The target is the regulatory protein RecX from Gammaproteobacteria.

Target sequence: MGFWDKAFDVAKNVGTAAMSAVEESANETREIKLKCEGKSDDELLRMIHSDGFFSSSSKEKAIAFSTLKSRGYSAEDINAAKR

Starting antibody Fv, numbered sequentially along each chain: VH: EVQLQQSGAELVKPGASVKLSCTASGFFIIDYPMHWVKQRPEQGLEWIGRIDVEFGGIKYDPKFQGKATITADTSSNTAYLQLSSLTSEDTAVYYCARDGQETYWGQGTTLTVSS VL: DIVLTQSQKFMSTSVGDRVSVTCKASQNIGSFVAWYQQKPGQSPKALIYSASQRASGVPDRFTGSGSGTDFTLTISNVQSEDLAEYFCQQTLSVFTTFGGGTKLEIK

Computed backbone of the complex, before any changes:
Amino acid sequence: MGFWDKAFDVAKNVGTAAMSAVEESANETREIKLKCEGKSDDELLRMIHSDGFFSSSSKEKAIAFSTLKSRGYSAEDINAAKR
Amino acid sequence: EVQLQQSGAELVKPGASVKLSCTASGFFIIDYPMHWVKQRPEQGLEWIGRIDVEFGGIKYDPKFQGKATITADTSSNTAYLQLSSLTSEDTAVYYCARDGQETYWGQGTTLTVSS
Amino acid sequence: DIVLTQSQKFMSTSVGDRVSVTCKASQNIGSFVAWYQQKPGQSPKALIYSASQRASGVPDRFTGSGSGTDFTLTISNVQSEDLAEYFCQQTLSVFTTFGGGTKLEIK
Repeated sequence: MGFWDKAFDVAKNVGTAAMSAVEESANETREIKLKCEGKSDDELLRMIHSDGFFSSSSKEKAIAFSTLKSRGYSAEDINAAKR
Repeated sequence: EVQLQQSGAELVKPGASVKLSCTASGFFIIDYPMHWVKQRPEQGLEWIGRIDVEFGGIKYDPKFQGKATITADTSSNTAYLQLSSLTSEDTAVYYCARDGQETYWGQGTTLTVSS
Repeated sequence: DIVLTQSQKFMSTSVGDRVSVTCKASQNIGSFVAWYQQKPGQSPKALIYSASQRASGVPDRFTGSGSGTDFTLTISNVQSEDLAEYFCQQTLSVFTTFGGGTKLEIK
């Protein structure tokens, strides 16, 4: 499910307040993409495999995963490279 | 504004099941792990488990395996905690919490299990 | 299981004082400690994570310290609104655990 599909489903179900959440979510995505672009492969792998309170959010992990894929890694390689 | 709105207080009989809900606004639950925590006066705070819809799946504290079932519905932006085979030990306040760089907690749901 | 012990169950202090809440872990947990404030009738609120990092919006008078097994939350210049219960949490394991809590009364 893409970002706008998630945003549409949420807005439809929770009304006008969700439009503020959509804009904040888009800004957050942009910021995380920029941060991940500057990180090493090893740093991105640590983000993806972190777990627990105060660790990386699901969005941060998803963007880190996508960043590694854009660098030529397969999903299988990423999942096997637990840190 | 980030908010977690939990379902209302429940009074239930031993042996029954109950499903508690936690609806998020100000963020999408697919983007953050959602946790459930039990609070009793003499036992303090006990982590039940968490769901990470996008990445990490579901994890439970071993003490809640078989007792608790955590699910999420991304279309309604709602996380759920189902508790089965209720006993007086399940009488508590239950919180949902969003994890991440900042944490947010719901207002809590009081569950009373009484015959 | 990683057990967190808050030996002080109840503390009493006055506005303007400095008070310290302690937490001892049953094993070395590095700096993987968070502190929470729970005011009467309210849900927990994170104050400190990573032993010493203040959460967003938390006043400077709340400071965290320690590493390994011994951790401290210090409240300087205590205010009347600091009436709450304070919990430590270990975040080393995904199977996170909490201390038993310390209730702070303010006169």

All structures here are computed rather than measured, so read every effect on binding as a prediction.

## Variant 1

Is heavy p.Phe55Gln beneficial, detrimental or neutral?

Result: Detrimental, by prediction. In CDR-H2, heavy Phe55 rests against target Lys61 and Ala62. With glutamine, the antibody cannot be placed reliably. A flexible polar side chain probably covers this helical surface less well than a hydrophobic ring.

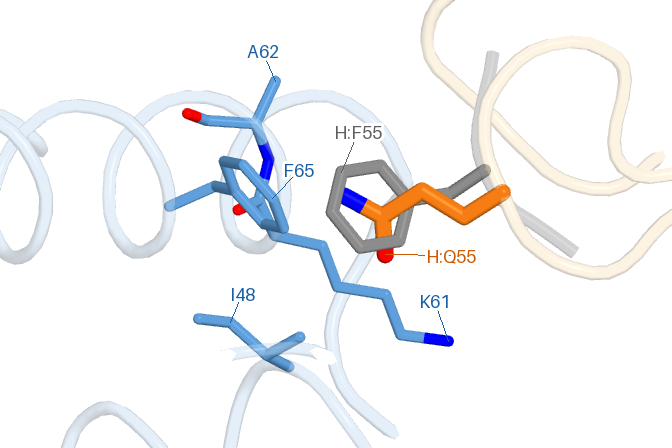
Heavy p.Phe55Gln is overlaid on the earlier pose near target Lys61 and Ala62, with the old side chain gray, the new one orange and target residues blue. Here and below, any dashes link polar atoms that lie close in one sampled model; a bond that most other predictions lack is treated as absent in the text.

## Variant 2

Does heavy p.Phe27Leu + p.Phe55Tyr disrupt association with the target?

Result: Yes, predicted association suffers. Heavy Phe27, in CDR-H1, only grazes target Ala21, while the tyrosine adds a hydroxyl to the ring that meets target Lys61 and Ala62. No dependable pose emerges, and either edit could be responsible.

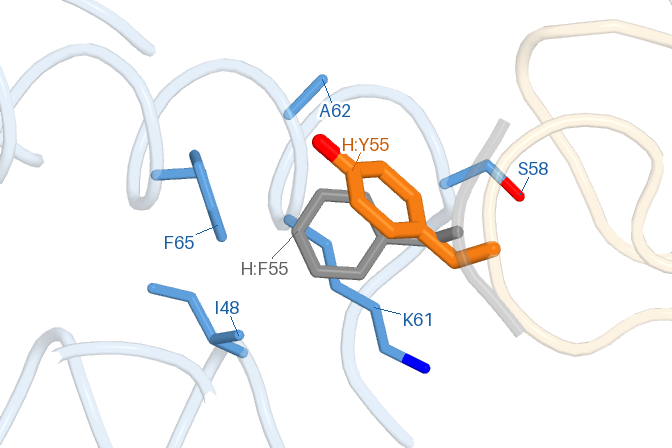
Heavy p.Phe55Tyr is shown near target Ser58, Lys61 and Ala62.

## Variant 3

Would heavy p.Phe28Leu strengthen the antibody's grip?

Result: Yes, it strengthens modelled binding and becomes the running best. In CDR-H1, phenylalanine lies against target Val10, Val22 and Ser25, whereas leucine meets Ala7, Val10 and Ser25.

Heavy Asp31 gains a hydrogen bond to target Ser25, though it also nears the like-charged target Glu28, and heavy Gly100 gains a backbone hydrogen bond with target Phe54. The smaller hydrophobic residue may let the loops settle more favourably.

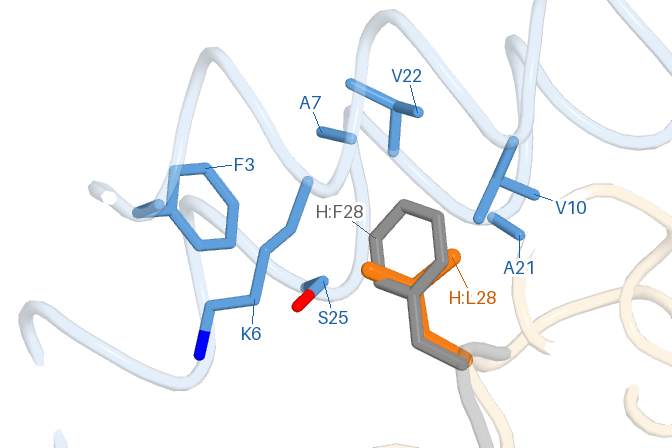
Heavy p.Phe28Leu is shown among target Ala7, Val10, Val22 and Ser25.

## Variant 4

Does heavy p.Leu28Phe + light p.Val94Thr favour binding or disfavour it?

Result: The pair disfavours predicted binding. The restored ring touches target Val10, Ala21, Val22 and Ser25, but the hydrogen bonds gained with leucine disappear. In CDR-L3, light Thr94 hydrogen-bonds to target Asp51 yet loses valine's contact with target Gly52. Given variant 3, the reversion is the likelier cause, and heavy Leu28 stays.

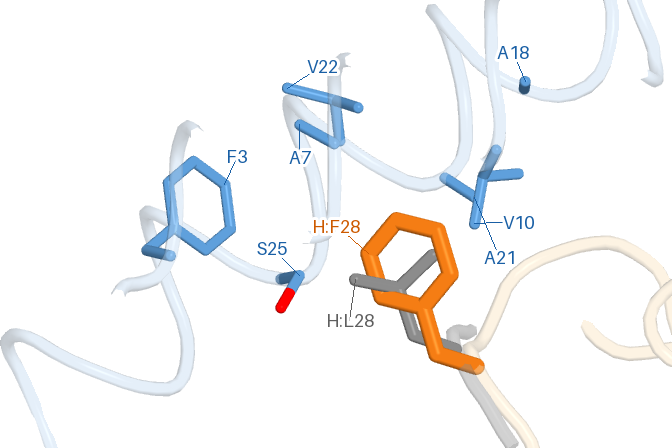
Heavy p.Leu28Phe is shown beside target Val10, Ala21, Val22 and Ser25.

## Variant 5

Is heavy p.Glu54Leu + light p.Ser31Asn an upgrade over the running best?

Result: Yes, it is a predicted upgrade, and both edits carry forward. Heavy position 54, in CDR-H2, trades a salt bridge with target Lys6 for packing against target Ser58. Heavy Ala97 now reaches target Phe53, while heavy Asp99 loses a hydrogen bond to the backbone of target Phe54.

Light position 31, in CDR-L1, makes no lasting contact either way. That points toward the leucine, although neither edit is tested alone.

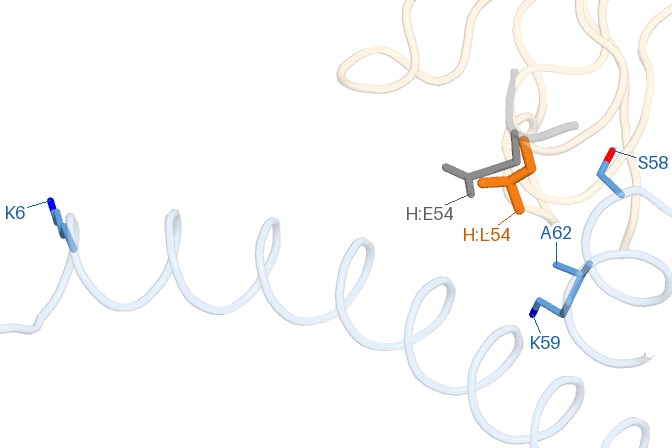
Heavy p.Glu54Leu is shown near target Lys6 and Ser58.

## Variant 6

What is the expected affinity change for heavy p.Gly57Asp?

Result: A predicted increase, making this the running best. The CDR-H2 glycine has no stable target contact. Its replacement sits near target Asp51, as heavy Asp99 now does too. Like charges ordinarily repel, so these contacts do not explain the gain.

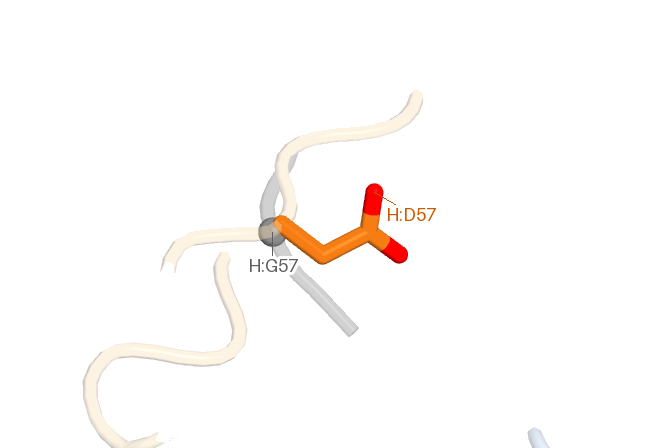
Heavy p.Gly57Asp is shown with the old binder overlaid on the new pose and no target residue close enough to draw.

## Variant 7

Which label fits heavy p.Gly100Leu: beneficial, detrimental or neutral?

Result: Strongly detrimental in the prediction. Heavy Gly100, in CDR-H3, shares a backbone hydrogen bond with target Phe54. Leucine leaves no trustworthy pose, plausibly because a bulky side chain has no room where the backbones approach so closely.

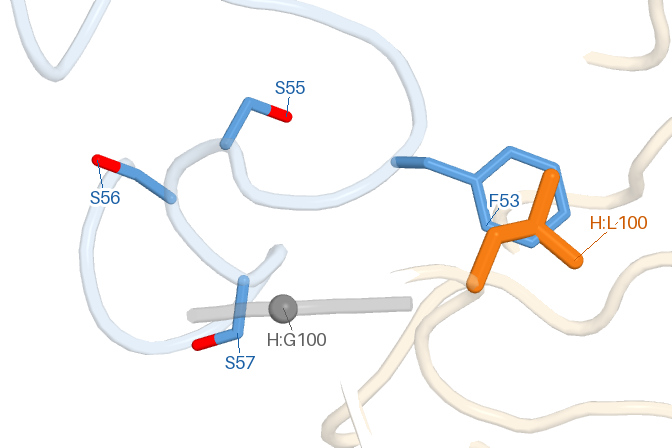
Heavy p.Gly100Leu is overlaid on the earlier pose beside target Phe53, Ser55, Ser56 and Ser57.

## Variant 8

Does heavy p.Tyr32Leu + p.Asp99His disrupt association?

Result: Yes, modelled association is badly disrupted. Heavy Tyr32, in CDR-H1, hydrogen-bonds to target Glu28 and leans on target Ser57, while heavy Asp99, in CDR-H3, fits against target Gly52 and Phe53. The variant has no reliable pose. Leucine lacks the bonding hydroxyl and histidine adds bulk, but their effects cannot be separated.

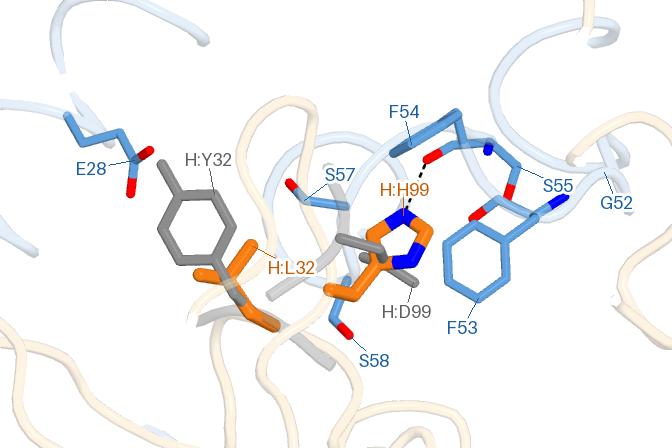
Heavy p.Tyr32Leu + p.Asp99His is shown near target Glu28, Gly52, Phe53 and Ser57.

## Variant 9

Would heavy p.Leu54Val + p.Asp99Arg tighten the grip?

Result: No, the predicted grip is much weaker. Valine shortens the side chain resting on target Ser58. Arginine might seem a good partner for nearby target Asp51, yet no convincing pose forms. Its length may crowd target Gly52 and Phe53, though the valine could also contribute.

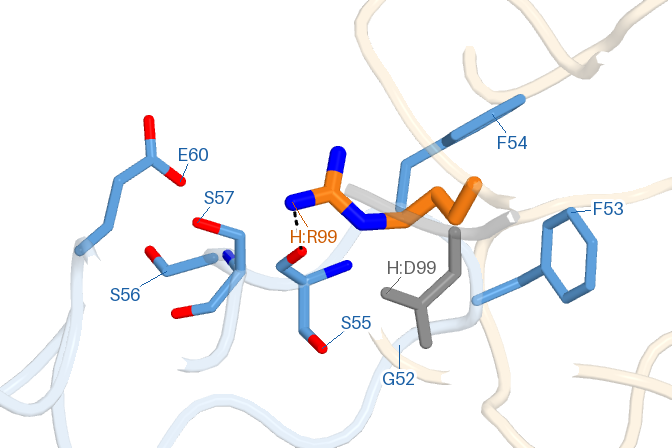
Heavy p.Asp99Arg is shown beside target Gly52, Phe53 and Phe54.

## Variant 10

Does heavy p.Leu54Pro favour binding or disfavour it?

Result: It disfavours computed binding. Proline still touches target Ser58, heavy Asp52 gains a salt bridge with target Lys61, and heavy His35 reaches target Gly52. These contacts leave the decline unexplained, although proline's constrained backbone may suit CDR-H2 poorly.

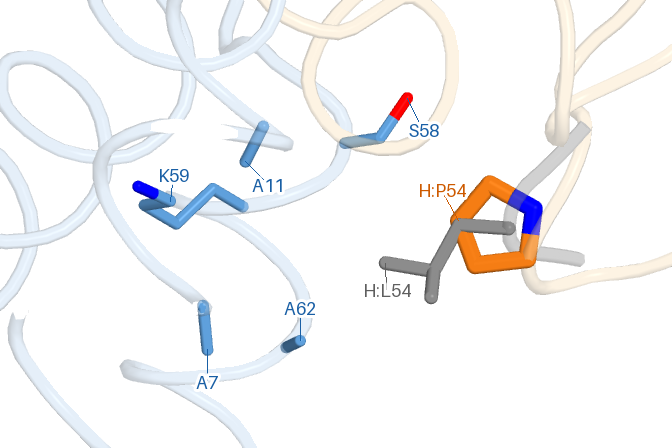
Heavy p.Leu54Pro is shown near target Ser58, Lys59 and Ala62.

## Variant 11

Is heavy p.Pro33Leu + p.Leu54Gln an upgrade over the running best?

Result: No, it is a large predicted downgrade. Heavy Pro33, in CDR-H1, and heavy Leu54 sit against target Ser57 and Ser58 respectively, whereas their replacements merely brush the target. Heavy Leu28 also loses its packing on target Val22, and heavy Tyr32 its packing on target Glu28. The fit appears to loosen, with neither edit isolated as the cause.

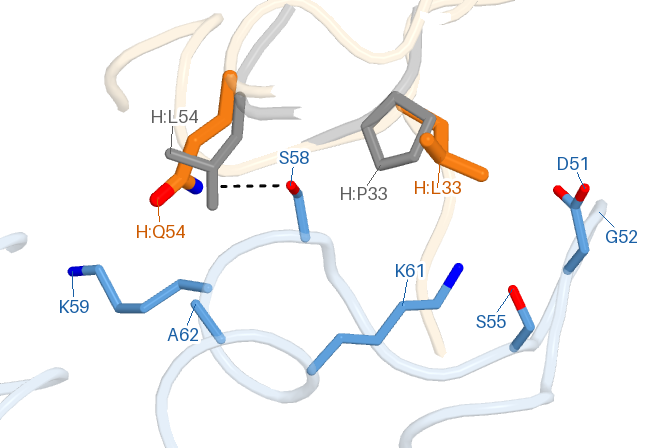
Heavy p.Pro33Leu + p.Leu54Gln is shown near target Gly52, Ser55 and Ser58, with the old binder overlaid on the new pose.

## Variant 12

What affinity change is expected for heavy p.Gln101Glu?

Result: None to speak of is predicted, so the running best stands. In CDR-H3, glutamine hydrogen-bonds to target Glu60 and the backbone of target Ser55. Glutamate loses these bonds and puts a like charge near target Glu60. Heavy Asp99 no longer lies close to target Asp51, which may offset the cost.

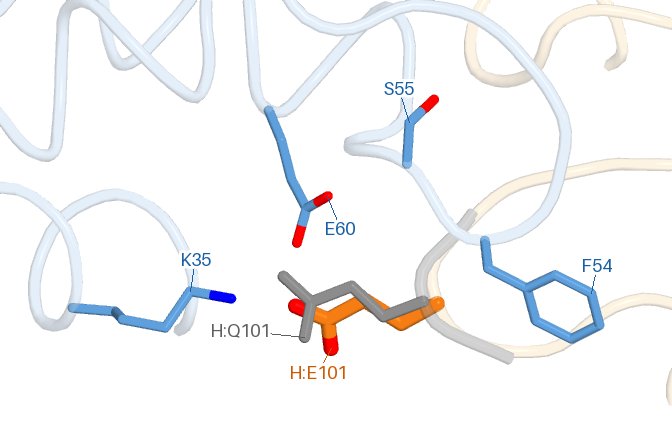
Heavy p.Gln101Glu is shown near target Ser55 and Glu60.

## Variant 13

Is heavy p.Tyr32Arg beneficial, detrimental or neutral?

Result: Highly detrimental, as modelled. Arginine replaces tyrosine's hydrogen bond and packing at target Glu28 with a salt bridge, and still touches target Ser57. However, heavy Pro33 loses target Ser57, and heavy Gly100 loses its backbone bond with target Phe54. The ring seems to support the surrounding fit in a way that charge pairing cannot.

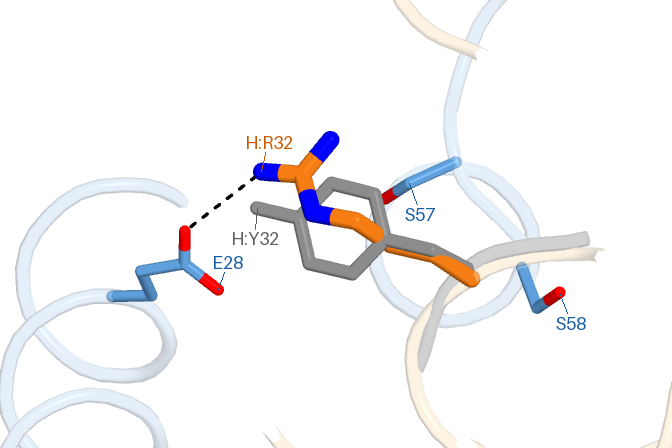
Heavy p.Tyr32Arg is shown beside target Glu28 and Ser57.

## Variant 14

Does heavy p.Gly100Ser disrupt association?

Result: No, predicted association is essentially unaffected, and the edit is not kept. Serine gives up the backbone bond with target Phe54 but nestles against target Ser57, while heavy Gln101 loses its bonds to target Ser55 and Glu60. Set beside variant 7, this suggests that small size matters more here than any particular hydrogen bond.

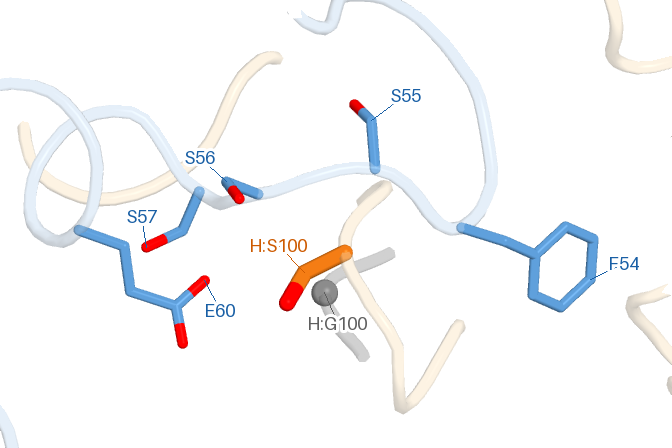
Heavy p.Gly100Ser is shown near target Phe54, Ser55 and Ser57.

## Variant 15

Would heavy p.Pro33Gly strengthen the grip?

Result: No, modelled binding stays roughly where it was, so proline remains. Glycine gives up packing on target Ser57 and only skims target Ser58. Heavy Arg50 nears the like-charged target Lys61, while heavy Gly100 gains a backbone bond with target Ser55. The proline contact appears dispensable.

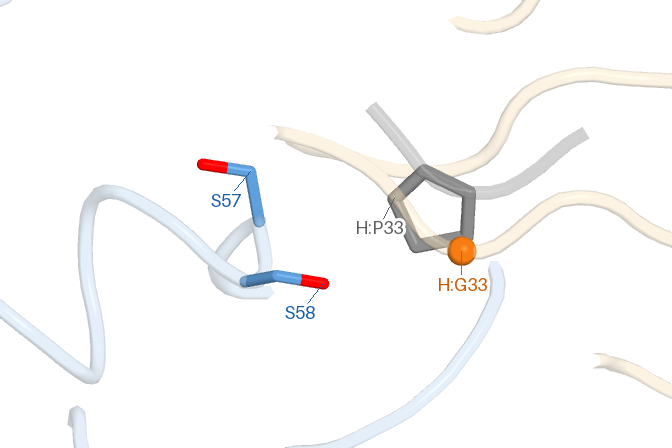
Heavy p.Pro33Gly is shown beside target Ser57 and Ser58.

## Variant 16

Does heavy p.Leu54Thr + p.Asp99Ser favour binding or disfavour it?

Result: It disfavours binding in the prediction. Threonine keeps contact with target Ser58. Serine keeps target Phe53 and removes the like charge near target Asp51, but loses target Gly52. Heavy Arg50 also loses its salt bridge with target Asp51, which may outweigh new contacts elsewhere. Either edit could drive the decline.

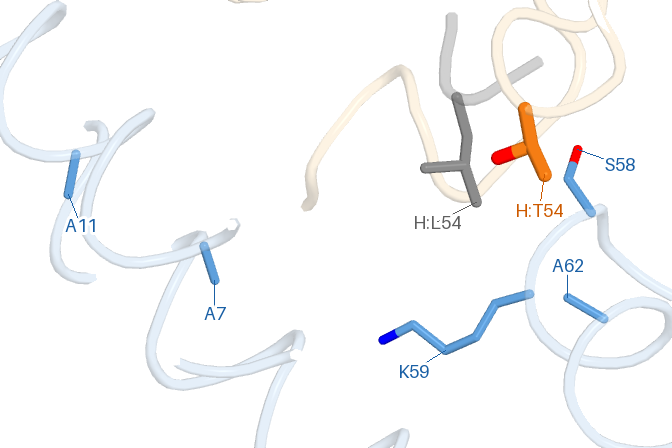
Heavy p.Leu54Thr is shown near target Ser58, Lys59 and Ala62.

## Variant 17

Is heavy p.Gly26Asn + p.Lys59Tyr an upgrade over the running best?

Result: No, it is a steep predicted downgrade. Heavy Gly26, in CDR-H1, lightly touches target Ala21 and Glu24, while heavy Lys59, in CDR-H2, forms a salt bridge with target Asp51. The variant yields no credible pose. Losing the positive charge is a plausible cause, but replacing glycine could also strain CDR-H1.

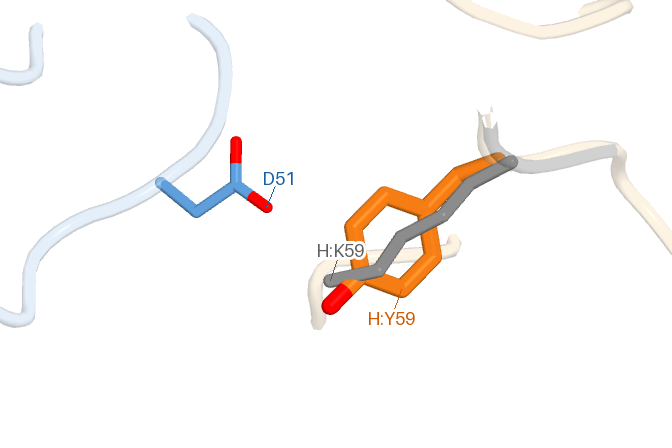
Heavy p.Lys59Tyr is overlaid on the earlier pose near target Asp51.

## What the target wants

The overall best is variant 6, carrying heavy p.Phe28Leu + p.Glu54Leu + p.Gly57Asp and light p.Ser31Asn. Its predicted binding is far better than the starting design's, with moderate confidence in the modelled interface.

Final design: VH: EVQLQQSGAELVKPGASVKLSCTASGFLIIDYPMHWVKQRPEQGLEWIGRIDVLFGDIKYDPKFQGKATITADTSSNTAYLQLSSLTSEDTAVYYCARDGQETYWGQGTTLTVSS VL: DIVLTQSQKFMSTSVGDRVSVTCKASQNIGNFVAWYQQKPGQSPKALIYSASQRASGVPDRFTGSGSGTDFTLTISNVQSEDLAEYFCQQTLSVFTTFGGGTKLEIK

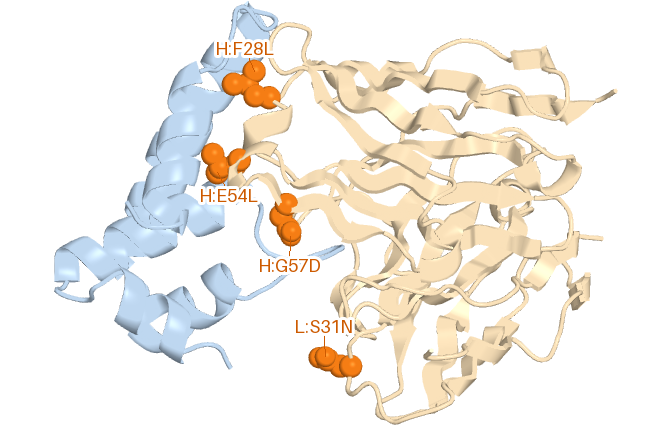
The final complex is shown with the target pale blue, the binder pale orange and side chains that differ from the start as orange spheres.

The modelled interface centres on the target loop from Asp51 to Ser57. Target Phe53 meets heavy His35, Ala97, Asp99 and Trp105 and light Gln89 and Thr96. Target Phe54 meets heavy Thr103 and light Ala34, Tyr36, Ala46, Tyr49 and Thr91. Positively charged heavy Arg50 and Lys59 pair with target Asp51.

Around this core, the predictions favour leucine at heavy 28 against the target's helical patch, tyrosine at heavy 32 for target Glu28, leucine at heavy 54 on target Ser58, and phenylalanine at heavy 55 over target Lys61 and Ala62. They also favour aspartate at heavy 57, for unclear reasons, and a small residue at heavy 100. Heavy 33 tolerates glycine, and heavy 101 glutamate.

On the heavy chain, the predictions argue against bulk at 100, proline at 54, glutamine at 55 and arginine at 32. Replacing heavy Asp99 or Lys59 also looks risky, though both are changed only alongside other edits. Overall, they favour preserving the fit around the target loop over adding a salt bridge at its expense.